Antibody edits against a Stenotrophomonas DUF6508 domain-containing protein

A helix-borne phenylalanine stands out on this Stenotrophomonas DUF6508 domain-containing protein, ringed by side chains from both halves of the starting antibody Fv. All structures here are modelled, and every binding effect is a prediction, not a measurement.

Target: MTLEPHLTREQLDCFIEYATSVLRSREAGQDVSPALEEFLAAVYAKGFVVPYDWISAYALHARDLEDAALLQSMDLDAFRRAAITHLRMDRFSEGHLKHLLQTGYFAAMAERARQLRTTLRGTP

Starting antibody: VH: QVQLVQSGAEVKKPGASVKVSCKVSGYTFTNYPMHWVRQAPGKGLEWMGGFEFGDIGKIYAQKFQGRVTMTEDTSTDTAYMELSSLRSEDTAVYYCATTFKSPDGGKRISPWGRGTLVTVSS VL: QSALTQPPSASGSPGQSVTISCTGTSSDVLGKSPVSWYQQHPGKAPKLMIYEDSKRPSGVPDRFSGSKSGNTASLTVSGLQAEDEADYYCSSFDLSELAMVFGTGTKVTVL

Predicted complex (target, then binder):
């Protein structure tokens, strides 16, 4: 069942923009914490994150949720569910998104978001 | 000024339930979780669980699974923790706490309630 | 049992330094999650002193410092003062248990 309200192009664009900023901060060798805080604040404020039983999802599928190969096969709704799970987890496990940066999963999320964004364009 | 104001002390008998409240004032913090932590007299800190306001996901520590329920009333900015089937070892001070980025400087701050003493005695 | 072990006590004279260790029973806690440190005076709520291994909240003096290497975190209190006499707890998140964990606690005494 698709999460409601449905993900908008603007919400996905927000995710991509701020995730890209985090990745650029890491590439520059900077402390990524300010960029991660801005990313979290922006995606929450834009309404990307909606109520979802992410805890049950994590308990059942923890290995799959950090598997970049499975991320590449996710449709928009599956991607949103996975992303929400990681965003919520970072609130409880401070440093979770930093861990995903270190493993390359965060970069894979940003790339998947970009791929999915191209499927939503109504004009080129 | 962020404040977490907790309900008053309670005395309960074994087998009863207790519901502690935590009202947040001075900041809207829908982007940050609320935690419940208890401390038995002379003992250390013990995390019970947490949640974000408006989220359906609650994390309960394994030890309290089946006995703890965390709820909220977003219209009053109040969090609740209910612990059932009380035992004498549940005698403790119960704290609510959160953490968020300071409006003034971007550093984290972590306000805690003053605690609610729950005494379980026969 | 706590997944984070601290010494039960530590002491120092005014002006000296005290270092408190916090060791995970498994490398999956401190090796994967950052550590926070809390100070608690008798009858008071805990106060956050260190987050993300080594960062200080506003209002925490720089004589409090934190570090983490492998499965061990440390809190150092330099220039020890009488008001530093308190209980100190490390804390982190255990991903395998989906739970925040507090260390066993250390009572610091200023001699």
């Amino acid at each position: 069942m698709t999460l409601e309200p449905h993900l908008t192009r603007e919400q996905l664009d927000c995710f991509i923009e701020y995730a890209t900023s985090v990745l650029r901060s890491r590439e520059a060798g900077q402390d990524v914490s300010p960029a991660l805080e801005e990313f979290l604040a922006a995606v929450y404020a834009k309404g990307f994150v909606v109520p979802y039983d992410w805890i049950s999802a994590y308990a059942l599928h923890a290995r799959d949720l950090e598997d970049a190969a499975l991320l590449q096969s996710m449709d928009l709704d599956a991607f949103r569910r996975a992303a929400i799970t990681h965003l919520r987890m970072d609130r409880f496990s401070e440093g979770h998104l930093k861990h995903l940066l270190q493993t390359g999963y965060f970069a894979a999320m940003a790339e998947r978001a970009r791929q999915l964004r191209t499927t939503l364009r109504g004009t080129p | 000024q962020v404040q977490l104001v907790q309900s008053g002390a309670e005395v309960k008998k074994p087998g009863a339930s207790v519901k502690v409240s935590c009202k947040v004032s001075g900041y809207t913090f829908t982007n940050y979780p609320m935690h419940w932590v208890r401390q038995a007299p002379g003992k250390g800190l013990e995390w019970m669980g947490g949640f974000e306001f408006g989220d359906i996901g609650k994390i309960y520590a394994q030890k309290f699974q089946g006995r703890v329920t965390m709820t909220e009333d977003t219209s009053t900015d109040t969090a609740y923790m209910e612990l059932s089937s009380l035992r004498s070892e549940d005698t403790a001070v119960y704290y609510c706490a959160t953490t968020f980025k300071s409006p003034d400087g971007g550093k984290r701050i972590s306000p805690w309630g003053r605690g609610t003493l729950v005494t379980v005695s026969s | 049992q706590s997944a984070l072990t601290q010494p039960p006590s530590a002491s120092g004279s005014p002006g000296q330094s005290v270092t408190i260790s916090c060791t995970g029973t498994s490398s999956d806690v401190l090796g994967k999650s950052p550590v926070s440190w809390y100070q608690q005076h008798p009858g008071k709520a805990p106060k956050l002193m260190i987050y993300e291994d080594s960062k200080r909240p506003s209002g925490v003096p720089d004589r409090f410092s934190g570090s983490k290497s492998g499965n061990t975190a440390s809190l150092t209190v330099s220039g020890l003062q009488a008001e530093d006499e308190a209980d100190y707890y490390c804390s982190s998140f255990d991903l395998s248990e989906l739970a925040m964990v507090f260390g066993t606690g250390t009572k610091v005494t200023v001699l």

Numbering runs sequentially along each chain. Each mutant is compared with the template, the best design so far.

1. Light-chain Leu95, in CDR-L3, touches target Met89. Could tyrosine in its place tighten the hold? Result: Yes, a tighter hold is predicted, and this becomes the template. Tyrosine keeps Met89, adds target Tyr58, and hydrogen-bonds to target Ser93 and His96. Its hydroxyl-tipped ring probably suits this partly polar patch.

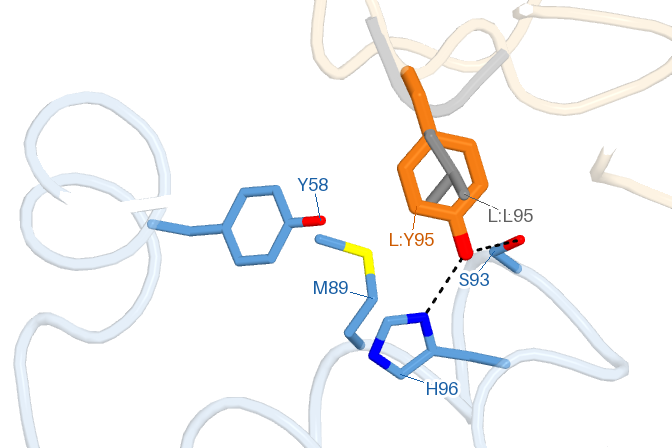
Tyrosine in place of light-chain Leu95 by target Tyr58, Met89, Ser93 and His96, with the old side chain gray, the new orange and the target blue. In every panel, a dashed line is a polar contact in that particular model; a bond that most other predictions lack is treated as absent in the text.

2. Light-chain Gly31, in CDR-L1, makes no lasting target contact. Does arginine in its place outperform the template? Result: No, predicted binding is on par, and the template stays. Arginine finds no steady partner either.

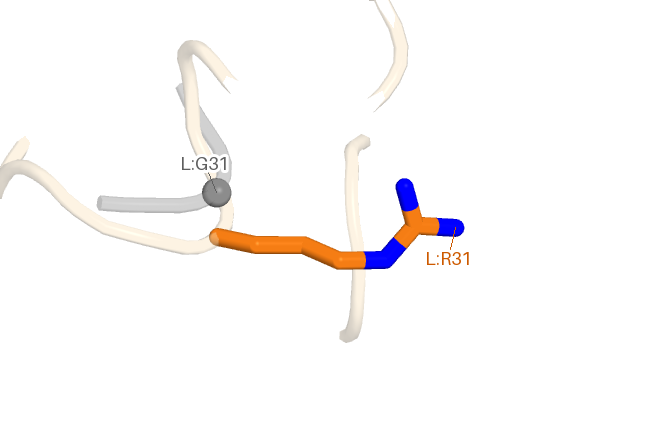
Arginine in place of light-chain Gly31, with no target residue near enough to draw.

3. Heavy-chain Phe51, in CDR-H2, grazes target Phe92. Is tyrosine in its place affinity-enhancing, reducing or neutral? Result: Neutral in the model, so phenylalanine stays. Contact remains marginal, and the hydroxyl apparently adds nothing.

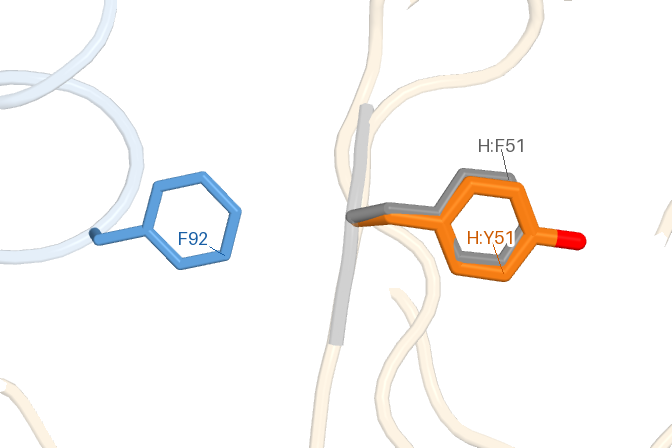
Tyrosine in place of heavy-chain Phe51, near target Phe92.

4. This heavy-chain mutant has valine in place of His35, aspartate in place of Gly50 and asparagine in place of Ile59. His35 contacts target Phe92, Gly50 skims it, and Ile59 meets target Trp54, Ile55 and Phe92. Is affinity likely to rise or fall? Result: A steep fall is predicted, and the template stands. Val35 loses contact, Asn59 keeps only Ile55, and Asp50 meets Phe92. A charge beside that nonpolar ring may be costly, but no edit is isolated.

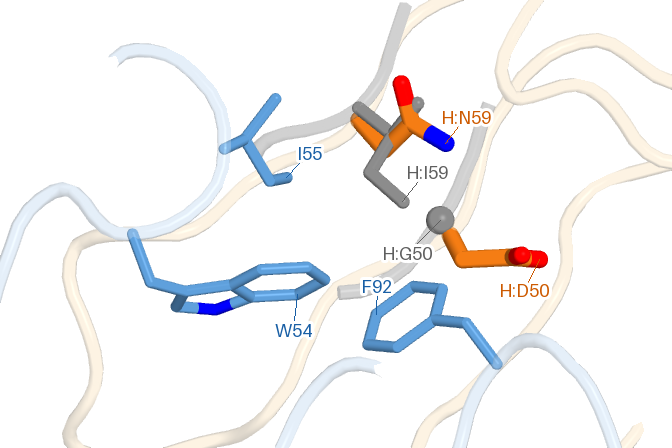
Asparagine in place of heavy-chain Ile59 and aspartate in place of Gly50, with target Trp54, Ile55 and Phe92.

5. Serine replaces heavy-chain Lys101, which touches target Glu37. Glycine replaces light-chain Ser33 and leucine replaces light-chain Tyr95, both hydrogen-bond partners of target Ser93. Could these edits tighten the hold? Result: No, the modelled hold is far looser, and none is kept. Ser101 hardly reaches Glu37, and the hydrogen bonds to Ser93 and His96 vanish. These losses may share the blame.

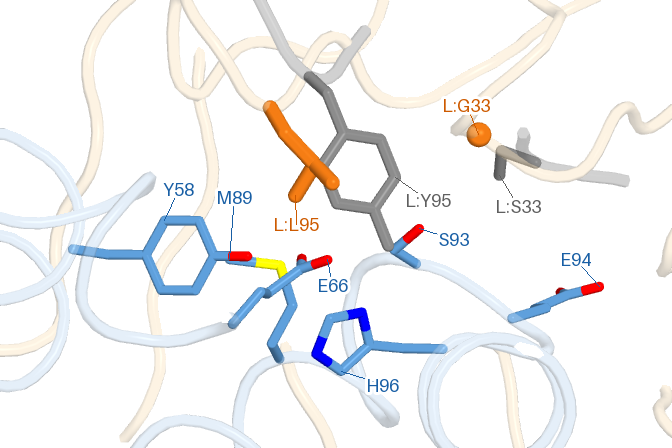
Leucine in place of light-chain Tyr95 and glycine in place of Ser33, with target Tyr58, Ser93 and His96.

6. Alanine replaces heavy-chain Gly57, which brushes target Tyr52, Trp54 and Ile55. Histidine replaces heavy-chain Thr99 and arginine replaces light-chain Lys55, neither of which has a steady contact in the template. Does this mutant outperform it? Result: Yes, it is predicted to, and all three edits carry forward. Ala57 rests against Trp54 and Ile55, and His99 hydrogen-bonds to the target Arg91 backbone. Arg55 pairs with target Asp31 and bonds to target Ser33, though near the like-charged target Lys98. Heavy-chain Lys101 also gains a salt bridge to target Glu94. The credit cannot be divided from this mutant alone.

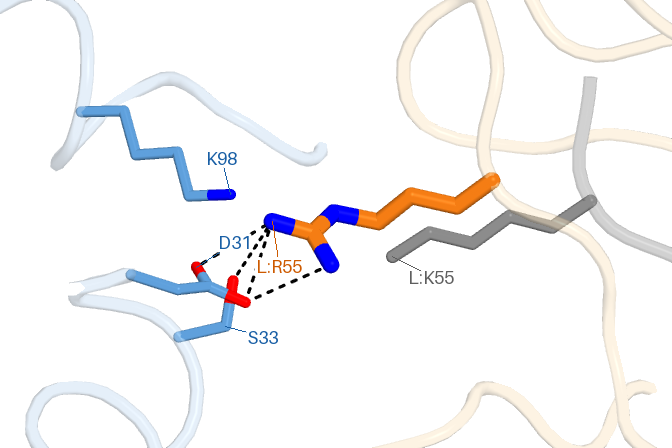
Arginine in place of light-chain Lys55, with target Asp31, Ser33 and Lys98.

7. Light-chain Arg55, in CDR-L2, bonds to target Asp31 and Ser33 near Lys98. Is glycine in its place affinity-enhancing, reducing or neutral? Result: Computed to be neutral, so arginine stays. Glycine loses these contacts, suggesting that their benefit is small or offset by repulsion from Lys98.

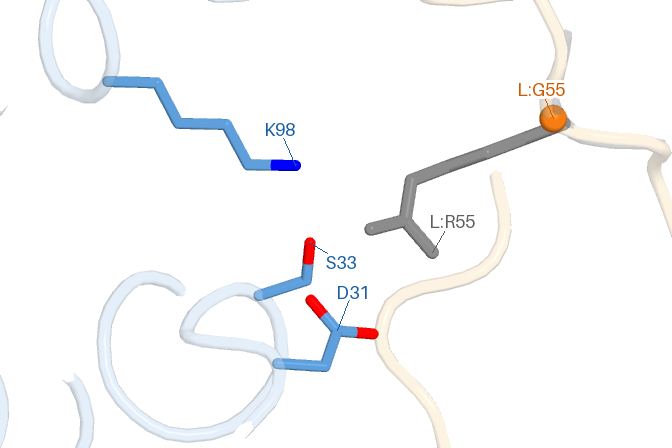
Glycine in place of light-chain Arg55, with target Asp31, Ser33 and Lys98.

8. Heavy-chain Gly50, in CDR-H2, only skims target Phe92. Would tryptophan in its place gain or lose affinity? Result: A large loss is expected, so glycine stays. Tryptophan reaches target Trp54, Arg91 and Phe92, but heavy-chain Pro33 loses Phe92, and light-chain Ser33 and Pro34 lose target Ser93 and Glu94 respectively. Its bulk probably disturbs the surrounding fit.

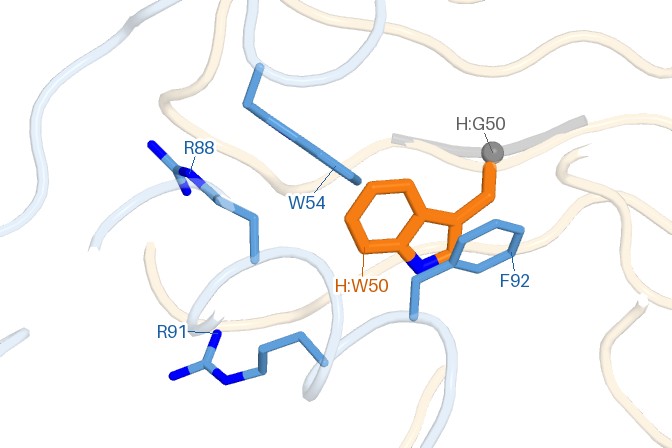
Tryptophan in place of heavy-chain Gly50, with target Trp54, Arg88, Arg91 and Phe92.

9. Could isoleucine in place of light-chain Arg55, the partner of target Asp31 and Ser33, tighten the hold? Result: No, the predicted hold stays similar, and the template is unchanged. Isoleucine makes no lasting contact, and the bridge from heavy-chain Lys101 to target Glu94 also goes. Both salt bridges seem dispensable, which points to the heavy-chain edits as the source of mutant 6's gain.

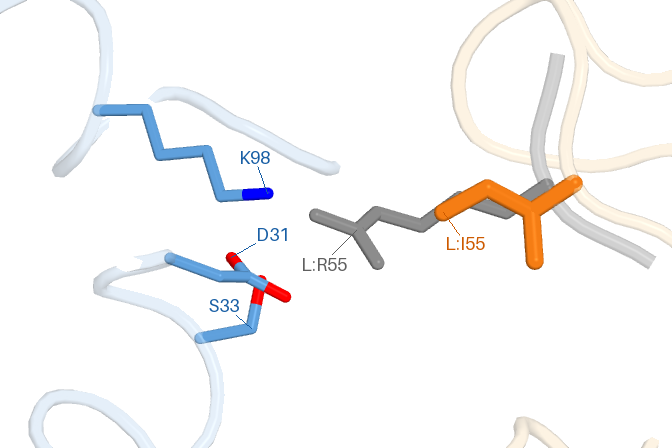
Isoleucine in place of light-chain Arg55, with target Asp31, Ser33 and Lys98.

10. Does isoleucine in place of heavy-chain Gly50, at the fringe of target Phe92, outperform the template? Result: No, it is predicted to underperform badly and is dropped. Isoleucine contacts Phe92, but heavy-chain Pro33 and His35 lose that ring. As with tryptophan, crowding is the likely cause.

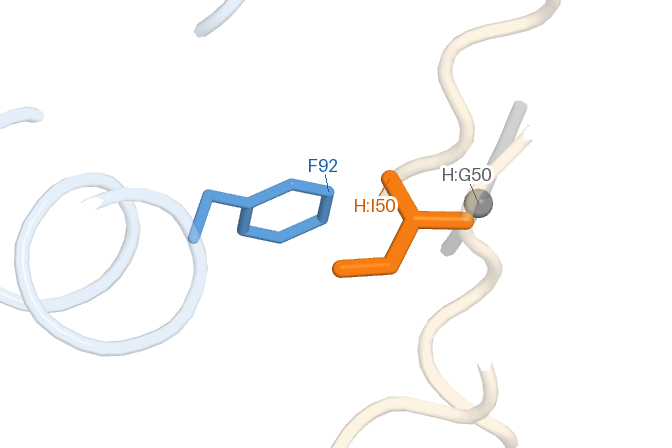
Isoleucine in place of heavy-chain Gly50, beside target Phe92.

11. Light-chain Tyr95 touches target Tyr58 and Met89 and hydrogen-bonds to Ser93 and His96. Is leucine in its place affinity-enhancing, reducing or neutral? Result: Reducing in the model, so tyrosine stays. Leucine keeps Tyr58 and Met89 but loses Ser93 and His96, which suggests that reaching this polar pair is tyrosine's advantage.

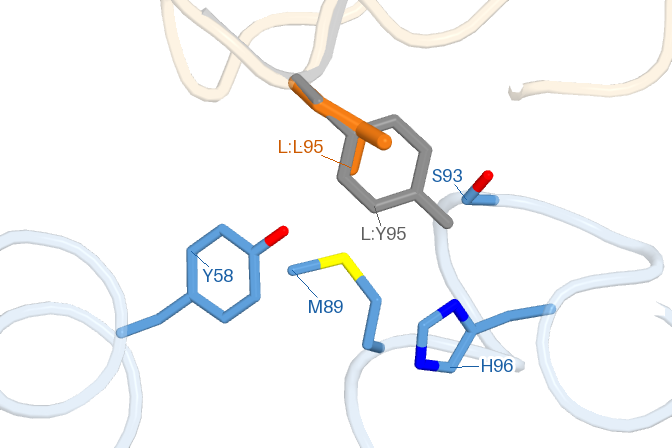
Leucine in place of light-chain Tyr95, with target Tyr58, Met89, Ser93 and His96.

12. Serine replaces heavy-chain Asp55, which bonds to target Trp54 and Arg88. In the light chain, phenylalanine replaces framework Tyr51, which grazes target Glu94, and alanine replaces Phe93, which lies against target Met89, Phe92 and Ser93. Is affinity likely to rise or fall? Result: It is predicted to fall sharply, and the template stands. The model cannot place this mutant reliably, so its contacts are unknown. Removing both a charge and a central ring is a plausible cause.

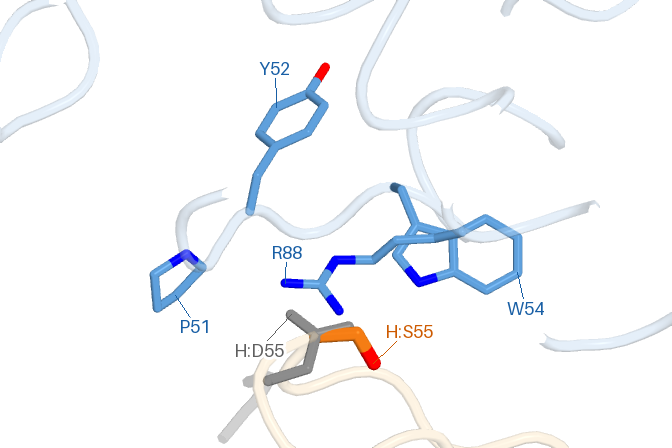
Serine in place of heavy-chain Asp55, with target Pro51, Tyr52, Trp54 and Arg88.

13. Methionine replaces heavy-chain His35 and histidine replaces light-chain Phe93, both neighbors of target Phe92. Glutamine replaces light-chain Arg55, the partner of target Asp31. Could these edits tighten the hold? Result: No, a much looser hold is predicted, and none is kept. Met35 and Gln55 lack steady contacts, while His93 bonds to the Phe92 backbone but loses target Met89. Since position 55 tolerates other edits, the two beside Phe92 are the likelier causes.

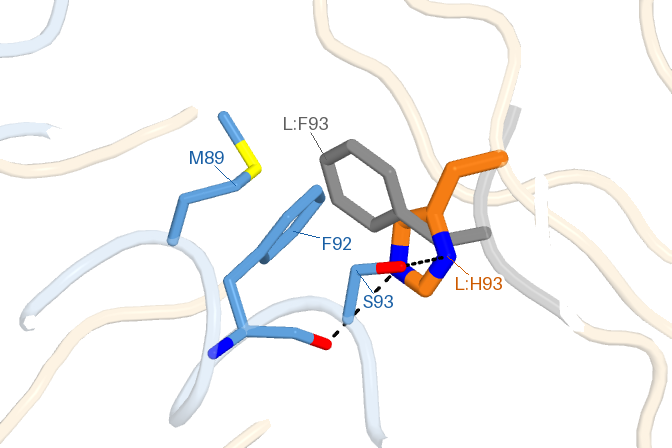
Histidine in place of light-chain Phe93, with target Met89, Phe92 and Ser93.

14. Glutamine replaces heavy-chain Asp55, which bonds to target Trp54 and Arg88. In the light chain, glycine replaces Tyr51, marginally near target Glu94, and phenylalanine replaces Tyr95, which bonds to target Ser93 and His96. Does this mutant outperform the template? Result: No, its computed binding is far weaker, and it is discarded. Gln55 holds Arg88 by a hydrogen bond but no salt bridge, Gly51 makes no contact, and Phe95 forms no hydrogen bonds. Heavy-chain Glu52 also loses its bridge to target Arg91. The polar losses probably add up.

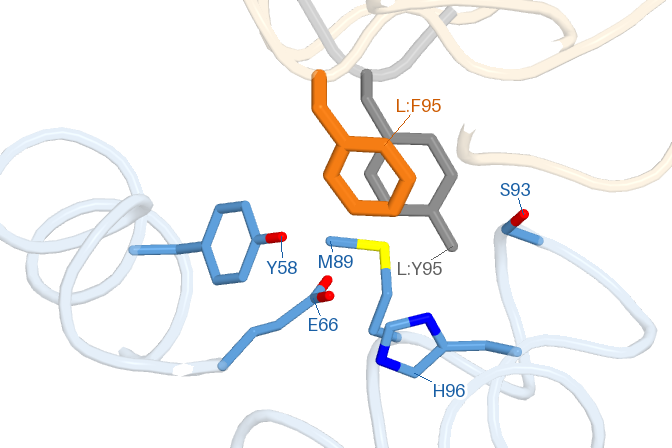
Phenylalanine in place of light-chain Tyr95, with target Tyr58, Met89, Ser93 and His96.

15. Heavy-chain Ile59, in CDR-H2, meets target Trp54, Ile55 and Phe92. Is leucine in its place affinity-enhancing, reducing or neutral? Result: Predicted to be enhancing, and this becomes the template. Leucine keeps Ile55 and Phe92 but gives up Trp54, so the contacts do not explain the gain. Its different branching may fit more comfortably.

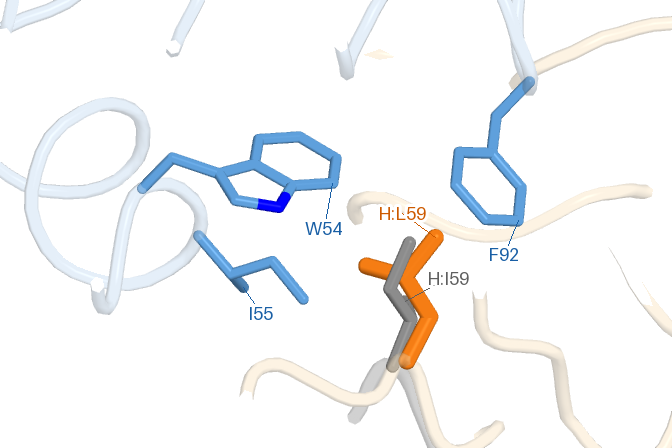
Leucine in place of heavy-chain Ile59, with target Trp54, Ile55 and Phe92.

16. Light-chain Pro34, in CDR-L1, touches target Glu94. Would tyrosine in its place gain or lose affinity? Result: Probably neither; modelled affinity holds, and proline stays. Tyrosine adds target Gly95, Lys98 and a backbone hydrogen bond to Glu94, but light-chain Lys32 loses its bond to target Tyr58. The changes may cancel.

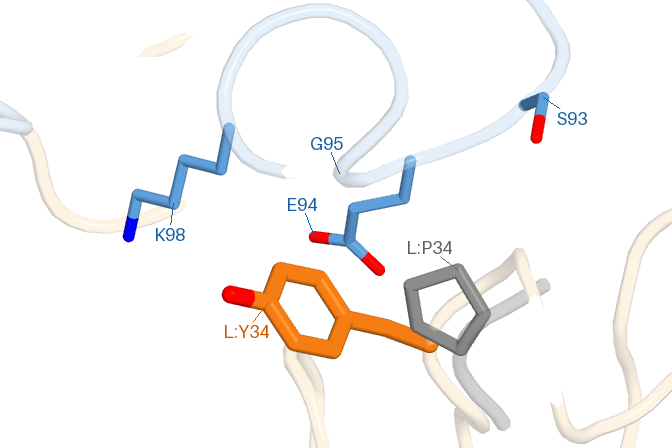
Tyrosine in place of light-chain Pro34, with target Ser93, Glu94, Gly95 and Lys98.

Mutant 15 is the best design overall, with a confidently modelled interface and far better predicted binding than the start. It carries heavy-chain Ala57, Leu59 and His99 and light-chain Arg55 and Tyr95.

Final antibody: VH: QVQLVQSGAEVKKPGASVKVSCKVSGYTFTNYPMHWVRQAPGKGLEWMGGFEFGDIAKLYAQKFQGRVTMTEDTSTDTAYMELSSLRSEDTAVYYCATHFKSPDGGKRISPWGRGTLVTVSS VL: QSALTQPPSASGSPGQSVTISCTGTSSDVLGKSPVSWYQQHPGKAPKLMIYEDSRRPSGVPDRFSGSKSGNTASLTVSGLQAEDEADYYCSSFDYSELAMVFGTGTKVTVL

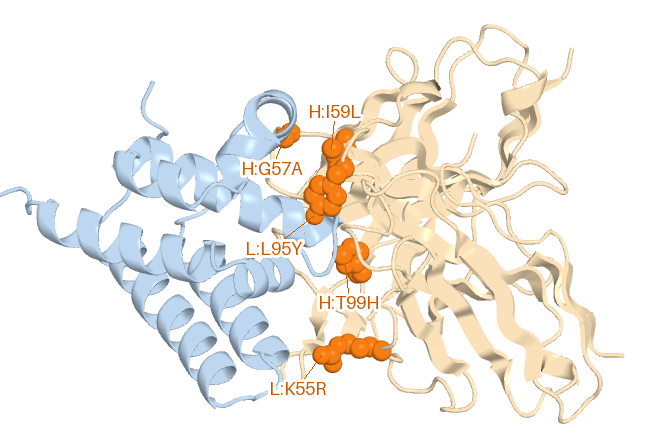
The final complex, with the target pale blue, the binder pale orange and side chains that differ from the start as orange spheres.

The predictions favor a close, uncrowded enclosure of target Phe92: heavy-chain Pro33, His35 and Leu59 and light-chain Phe93, with glycine left at heavy-chain 50. They also favor tyrosine at light-chain 95, lying across target Tyr58 and Met89 while hydrogen-bonding to Ser93 and His96. Single edits support Gly50, Leu59 and Tyr95 most directly.

With less certainty, they favor acidic heavy-chain Glu52 and Asp55 facing target Arg88 and Arg91, and the pairing of heavy-chain Ala57 against target Trp54 and Ile55 with heavy-chain His99 at the Arg91 backbone. The edits tried singly at light-chain 31, 34 and 55 and heavy-chain 51 make little predicted difference. The models argue against bulk at heavy-chain 50, stripping away the side chains around Phe92, and sacrificing the hydrogen bonds of light-chain Tyr95.